The target is a SnoaL-like domain-containing protein from Actinomycetes, and the sequence used here may be just one domain of it. The site combines a helix, hydrophobic side chains on nearby strands, and several surrounding loops. A 68-residue minibinder meets it with its first and third helices. All structures here are computed, and every change in binding is a model's estimate of interface quality, not a measurement.

Target sequence: MDSAKITQLVHHRAAAVSAKDAAAIVASNGPTIVEYNLAPPLRQPSAGRDPVPLEKWLATFEGPMSMQVTDLEVTVDGEVAFTTSLNCLTATPAGSTESFSLWFRATLGLRKTSGEWQVVHSHESVPFDMDGTFQASINLHP

Starting binder, the initial reference: GELLEKARKVIEKQREIFKKYFGDEVDEYFDQMEEMVEEFANNPNFTFKDFLILMFLFRTYLMNYFSR

Computed backbone of the complex, before any changes:
């Protein structure tokens, strides 16, 4: 039951990205959230459930957008849970007629508070190229 | 070439959006992006898709930086 609720939460967040619905994306966040995103800084300032920064970010895209969640695994122990997945963001930045796709690793940390699961941690990463350049591996595919 | 032409269109559109949100202070960062793309365009393995991903990460950084 908890595992199914968390699975629904993860897919609902991804669907909200595809709908460009910032409020829906952050609705499942706790009042604070620890975020380690793909871009600097090393730790993101938390906006919690405030959708405004994400609204601004979404407005920099035009056309279709999708967040694909694959290889999703949910681990629950009492009122704490975490998920792991491989996600793909497909989007078209404003000013482009072409889209990009980026695969990255995603981990969520969750706590159950007053009977409701909330996201309290988000971690996204790509590996480094092992060809001596150590550049971010932005062209991997599962 | 075609990569630089397409990239400049994206950079200018993104600059317009960010200037609406954060003012002229963003220009310095978008000027740096133009310089990087000109350098990277000399690499035959650098594609327009690579540029779009770079732009996505760069503007995510800027959004976080200026939204405080």
């Amino acid at each position: 039951m908890d595992s199914a609720k968390i699975t629904q939460l993860v897919h609902h967040r991804a669907a909200a990205v595809s709908a460009k619905d910032a409020a829906a994306i952050v609705a499942s966040n706790g009042p604070t959230i620890v975020e380690y995103n793909l871009a600097p800084p090393l730790r993101q300032p938390s906006a919690g459930r405030d959708p405004v920064p994400l609204e601004k970010w979404l407005a920099t895209f035009e056309g279709p957008m999708s967040m694909q969640v694959t290889d999703l695994e949910v681990t629950v122990d009492g009122e704490v849970a975490f998920t792991t997945s491989l996600n793909c963001l497909t989007a078209t930045p404003a000013g482009s007629t072409e889209s990009f796709s980026l695969w990255f690793r995603a981990t969520l940390g969750l706590r159950k508070t007053s009977g409701e699961w909330q996201v309290v941690h988000s971690h996204e990463s790509v590996p480094f190229d092992m060809d001596g350049t150590f550049q971010a591996s932005i062209n991997l595919h599962p | 070439g075609e990569l630089l032409e397409k990239a400049r269109k994206v950079i200018e559109k993104q600059r317009e959006i960010f200037k609406k949100y954060f003012g002229d202070e963003v220009d310095e960062y978008f000027d740096q992006m133009e310089e990087m793309v000109e350098e990277f365009a000399n690499n035959p393995n650098f594609t327009f898709k690579d540029f779009l991903i770079l732009m996505f990460l760069f503007r995510t950084y800027l959004m976080n930086y200026f939204s405080r």

What does Q14->F do in the binder's first helix? Q14 hydrogen bonds to the backbone of target T60 and A94. The substitution is predicted to impair binding, so the reference stands. F14 rests against target T60, but a phenyl ring cannot make those hydrogen bonds, which probably explains the loss.

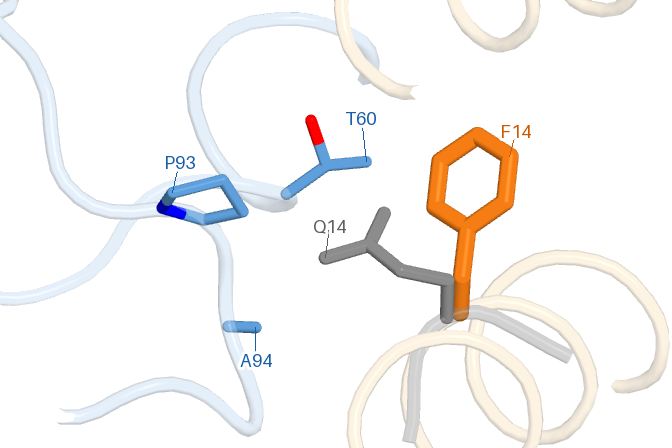
Q14->F near target T60, P93 and A94, with the old side chain in gray, the new one in orange and target residues in blue. In every panel, a dashed line is a polar contact in that particular model; the text counts only contacts that most of the models share.

How does the third helix respond to I53->V/F56->L/R59->Y? Binder I53 touches target F100, L102 and I138, while binder F56 lies among target W57, F61, L89, F100 and L102. R59 hydrogen bonds to target T60 and touches target F61. Predicted binding is about the same, and the variant is set aside. V53 and L56 keep their partners except L102, and Y59 makes no steady contact. The smaller hydrophobic residues apparently cover enough of the patch.

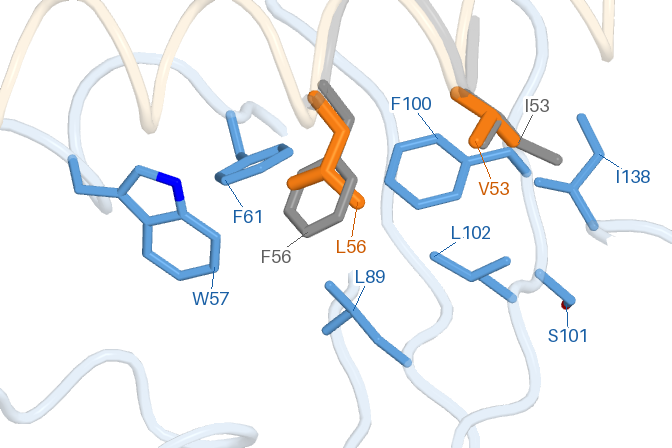
F56->L and I53->V beside target W57, F61, L89, F100, L102 and I138.

What about L52->F? Binder L52 sits against target P93, E98 and F100. This variant is a poorer predicted binder and is dropped. The ring adds target S96, and binder K49 gains backbone hydrogen bonds, but binder V10, F56 and R59 each lose an interaction. The extra bulk may shift how the helices sit.

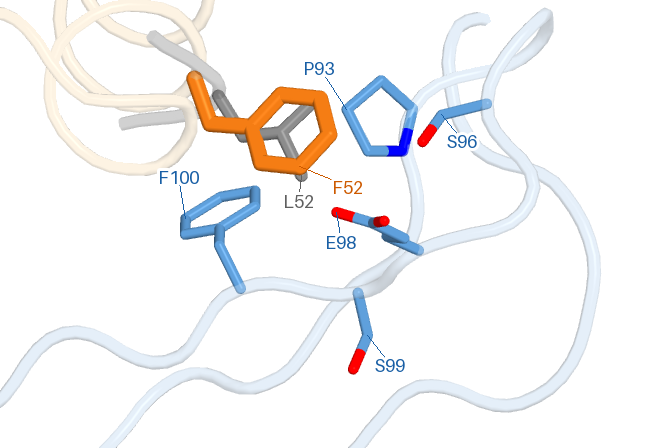
L52->F with target P93, S96, E98 and F100.

What happens with Y21->F/T60->Q? Binder Y21 leans on target K56, and binder T60 touches target A39 and W57, hydrogen bonding to the latter. Predicted binding is stronger, making this the new reference. F21 now reaches target A59 too. Q60 keeps A39 and gives up W57, while binder N64 gains a hydrogen bond to the backbone of target P40 and contact with P41. A closer fit along that loop may help, though neither substitution can be credited alone.

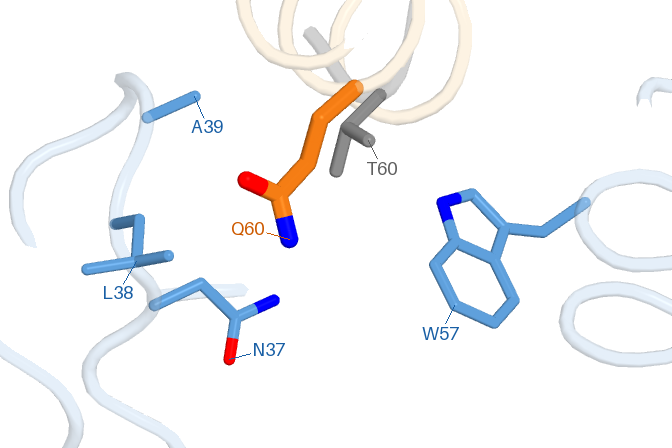
T60->Q beside target N37, L38, A39 and W57.

How does V10->A/K13->L/F21->L fare? In the first helix, V10 touches target G95 and S96, K13 touches A94 and G95, and F21 touches K56 and A59. Predicted binding is far weaker, and the reference is unchanged. The model cannot place this binder with confidence, so there are no new contacts to read. Smaller side chains at 10 and 21 may remove support, but the cause is unresolved.

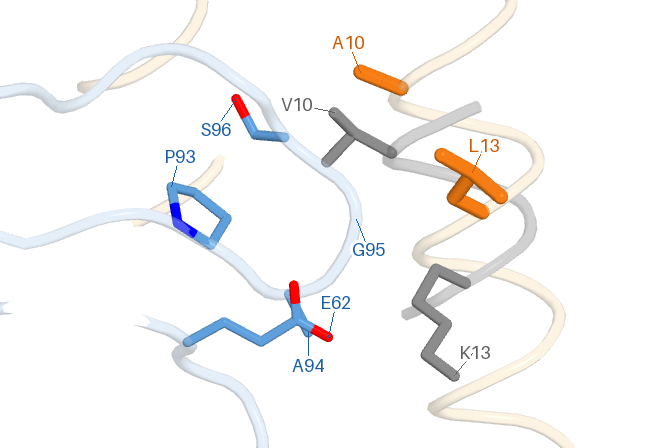
K13->L and V10->A near target P93, A94, G95 and S96.

What does K49->H change? In the reference, binder K49 hydrogen bonds to the backbone of target S99. This single substitution is predicted to be helpful and is carried forward. H49 lies against target F100 and hydrogen bonds to the backbone of S101, while binder Q60 gains a hydrogen bond to the backbone of target A39. Histidine probably suits this spot because one ring supplies both a flat packing surface and a polar nitrogen.

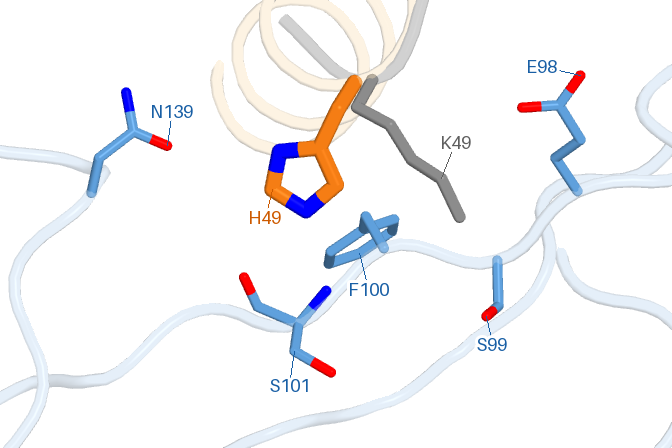
K49->H with target S99, F100, S101 and N139.

Does the charge reversal E12->K matter? Binder E12, in the first helix, has no lasting contact with the target. The change is predicted to be harmless but brings no gain, and it is not kept. K12 also stays clear, a likely reason its charge matters little.

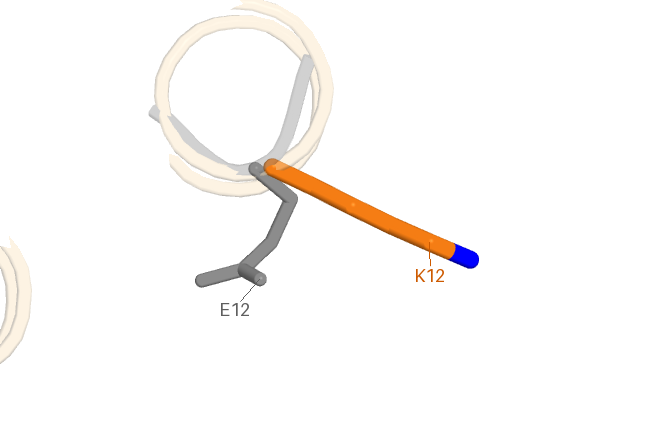
E12->K, with no target residue close enough to draw.

What comes of K9->T/F56->M? Binder K9 only grazes target G95, while binder F56 fills the hydrophobic patch around target W57 and F100. The pair is predicted to impair binding severely and is discarded. T9 still grazes G95, but M56 loses target F61, L89 and L102. Thinner packing could contribute, as could threonine's weaker preference for helices, and this variant cannot separate the two.

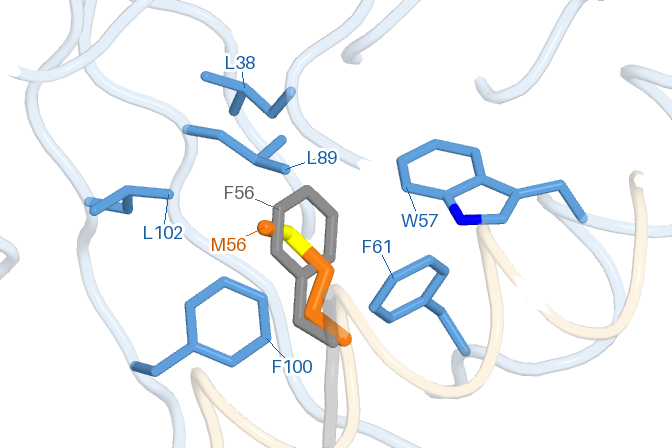
F56->M among target L38, W57, F61, L89, F100 and L102.

How about F48->E/I53->V/R59->Q, all in the third helix? Binder F48 touches target E98, I53 touches F100, L102 and I138, and R59 contacts target T60 and F61. The result is a better predicted binder and becomes the reference. The new residues keep the same partners, including the hydrogen bond to target T60. Binder H49 adds a hydrogen bond to target N139, M55 reaches P93, and binder F56 trades target F61 for L38. Binder K6 loses its salt bridge to target E98. The helix may settle more favorably, but the contacts do not single out a cause.

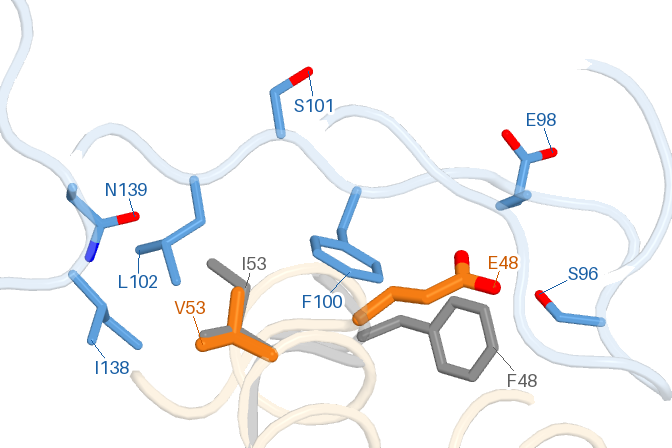
I53->V and F48->E near target E98, F100, L102 and I138.

What is the effect of N43->D/Y61->F/M63->I? Binder N43 sits in a loop without steady target contact, Y61 rests on target P40, and M63 touches target K56 and W57. Predicted binding hardly moves, so the reference stays. D43 remains uninvolved, binder F61 keeps P40, and I63 adds target P53. Binder V53 loses F100 and L102, so gains and losses may cancel.

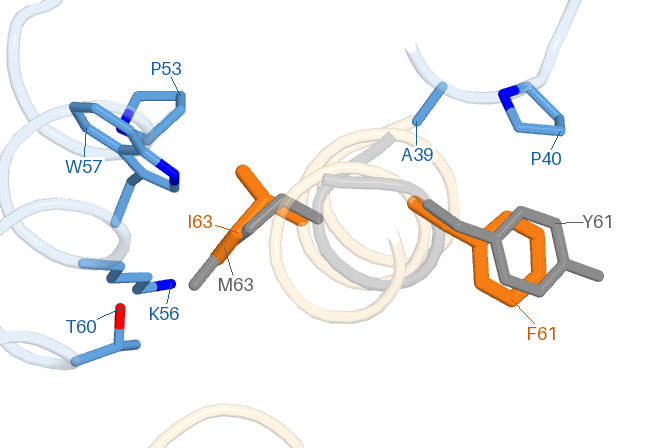
M63->I and Y61->F with target A39, P40, P53, K56 and W57.

And Y61->F alone? This removes the hydroxyl from the binder ring that lies on target P40. It is predicted to be neutral and is not adopted. The new ring only brushes target A39 and P40, suggesting that neither the hydroxyl nor tight packing here counts for much.

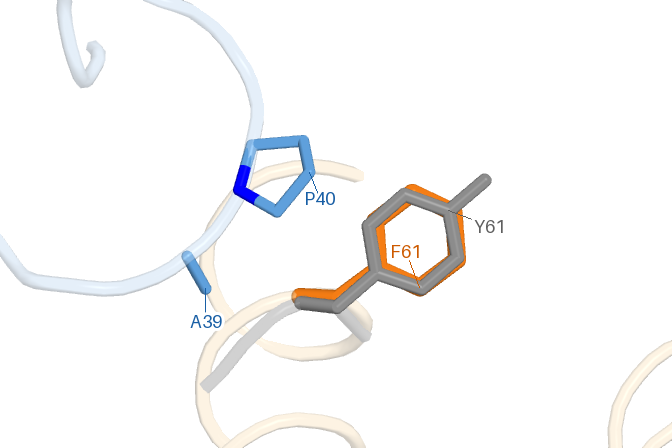
Y61->F beside target A39 and P40.

What does E38->K do in the second helix? Binder E38 makes no steady contact with the target. Predicted binding is essentially unchanged, and the glutamate stays. K38 finds no partner either, consistent with a position outside the interface.

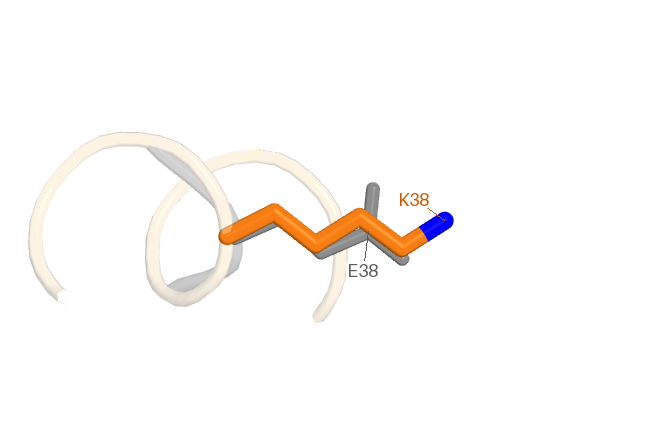
E38->K, which has no target residue near enough to be shown.

How does D50->A/F56->M/Y61->L compare? Binder D50 skims target I138 and N139, F56 touches target L38, W57, L89, F100 and L102, and Y61 touches P40. The variant is about as good a predicted binder and does not replace the reference. A50 still skims I138, L61 keeps P40, and M56 contacts target W57, F61 and F100. Methionine is tolerated here, so its earlier failure probably involved K9->T or the different surrounding sequence.

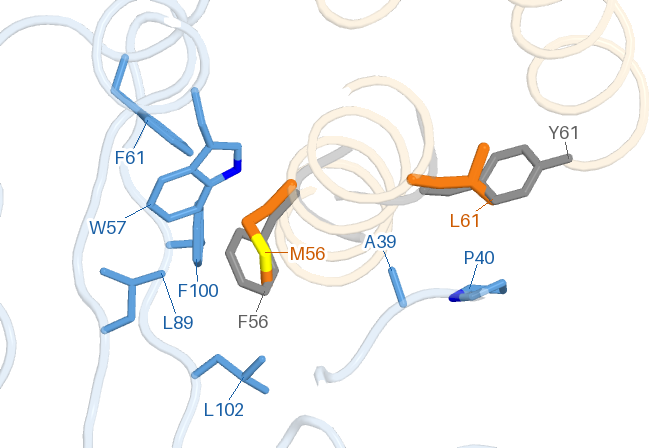
F56->M and Y61->L near target P40, W57, F61, L89, F100 and L102.

What follows from K13->P/Q14->R/F21->R? Binder K13 touches target A94 and G95, Q14 hydrogen bonds to the target backbone, and F21 lies on target K56 and A59. The combination is predicted to be very harmful and is rejected. No reliable bound arrangement emerges. Proline could disrupt the helix, arginine may not reproduce Q14's hydrogen bonds, and R21 would put a positive charge near target K56. Any of these might contribute.

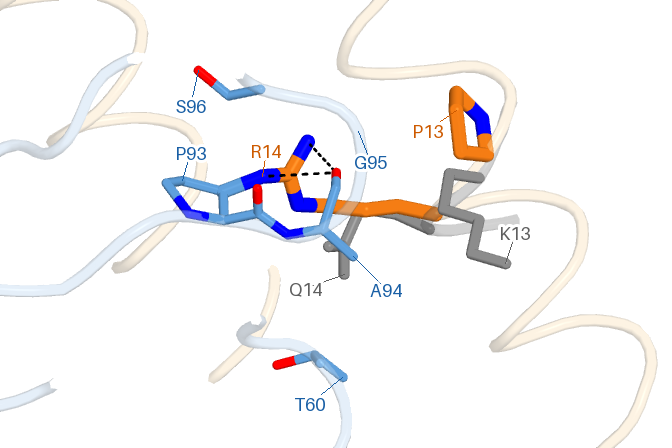
Q14->R and K13->P near target T60, P93, A94 and G95.

What does M63->I do by itself? Binder M63 lies against target K56 and W57. Predicted binding stays level, and methionine is retained. I63 again adds target P53 while binder V53 loses F100 and L102, which looks like an even exchange of packing.

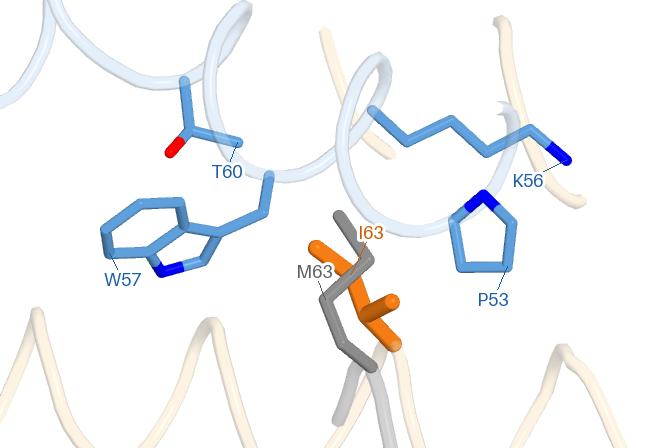
M63->I with target P53, K56 and W57.

What about F56->M/M63->G? Binder F56 occupies the hydrophobic patch, and M63 shares target W57 with it and also touches target K56. The pair is predicted to be harmless, with no gain to carry forward. M56 touches target W57, F61 and F100, while G63 has no steady contact. The contacts do not explain why so much lost packing costs so little.

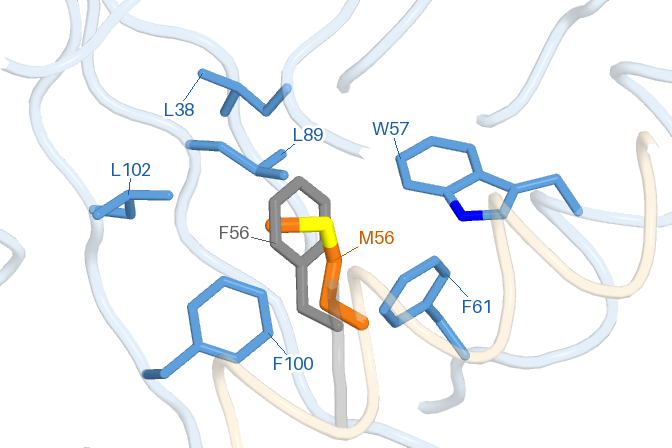
F56->M beside target L38, W57, F61, L89, F100 and L102.

The best design carries Y21->F/F48->E/K49->H/I53->V/R59->Q/T60->Q. It is a far better predicted binder than the start, with a confidently modelled interface.

Final sequence: GELLEKARKVIEKQREIFKKFFGDEVDEYFDQMEEMVEEFANNPNFTEHDFLVLMFLFQQYLMNYFSR

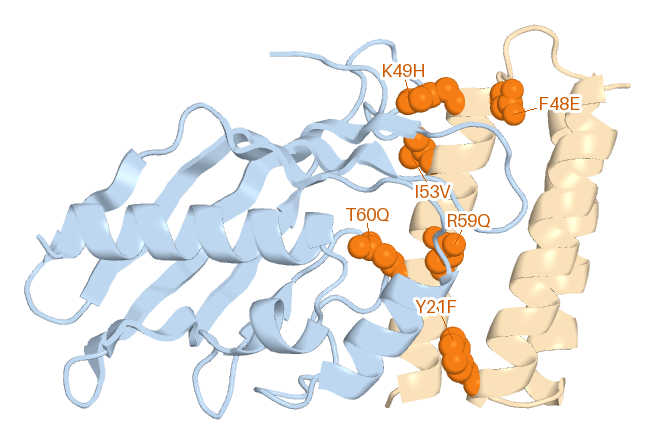
The final complex, with the target in pale blue, the binder in pale orange and side chains that differ from the start as orange spheres.

The predictions favor a hydrophobic third-helix face, with binder L52, V53 and F56 covering the region around target W57, L89, P93, F100 and L102. Leucine is preferred to phenylalanine at 52, while 56 accepts leucine or methionine in some combinations. Around that center they favor well-placed hydrogen bonders: binder H49 against target F100, S101 and N139, and Q14 at the backbone of target T60 and A94. Binder N64 holds the loop around target P40 throughout the best design's model, and F21, E48, Q59 and Q60 are supported only as parts of groups.

Binder positions 12, 38, 61 and 63 tolerate the changes tried. The predictions argue against phenylalanine at 14, against pairing K9->T with F56->M, and against reworking several first-helix contacts at once, so V10, K13, Q14 and F21 are best preserved.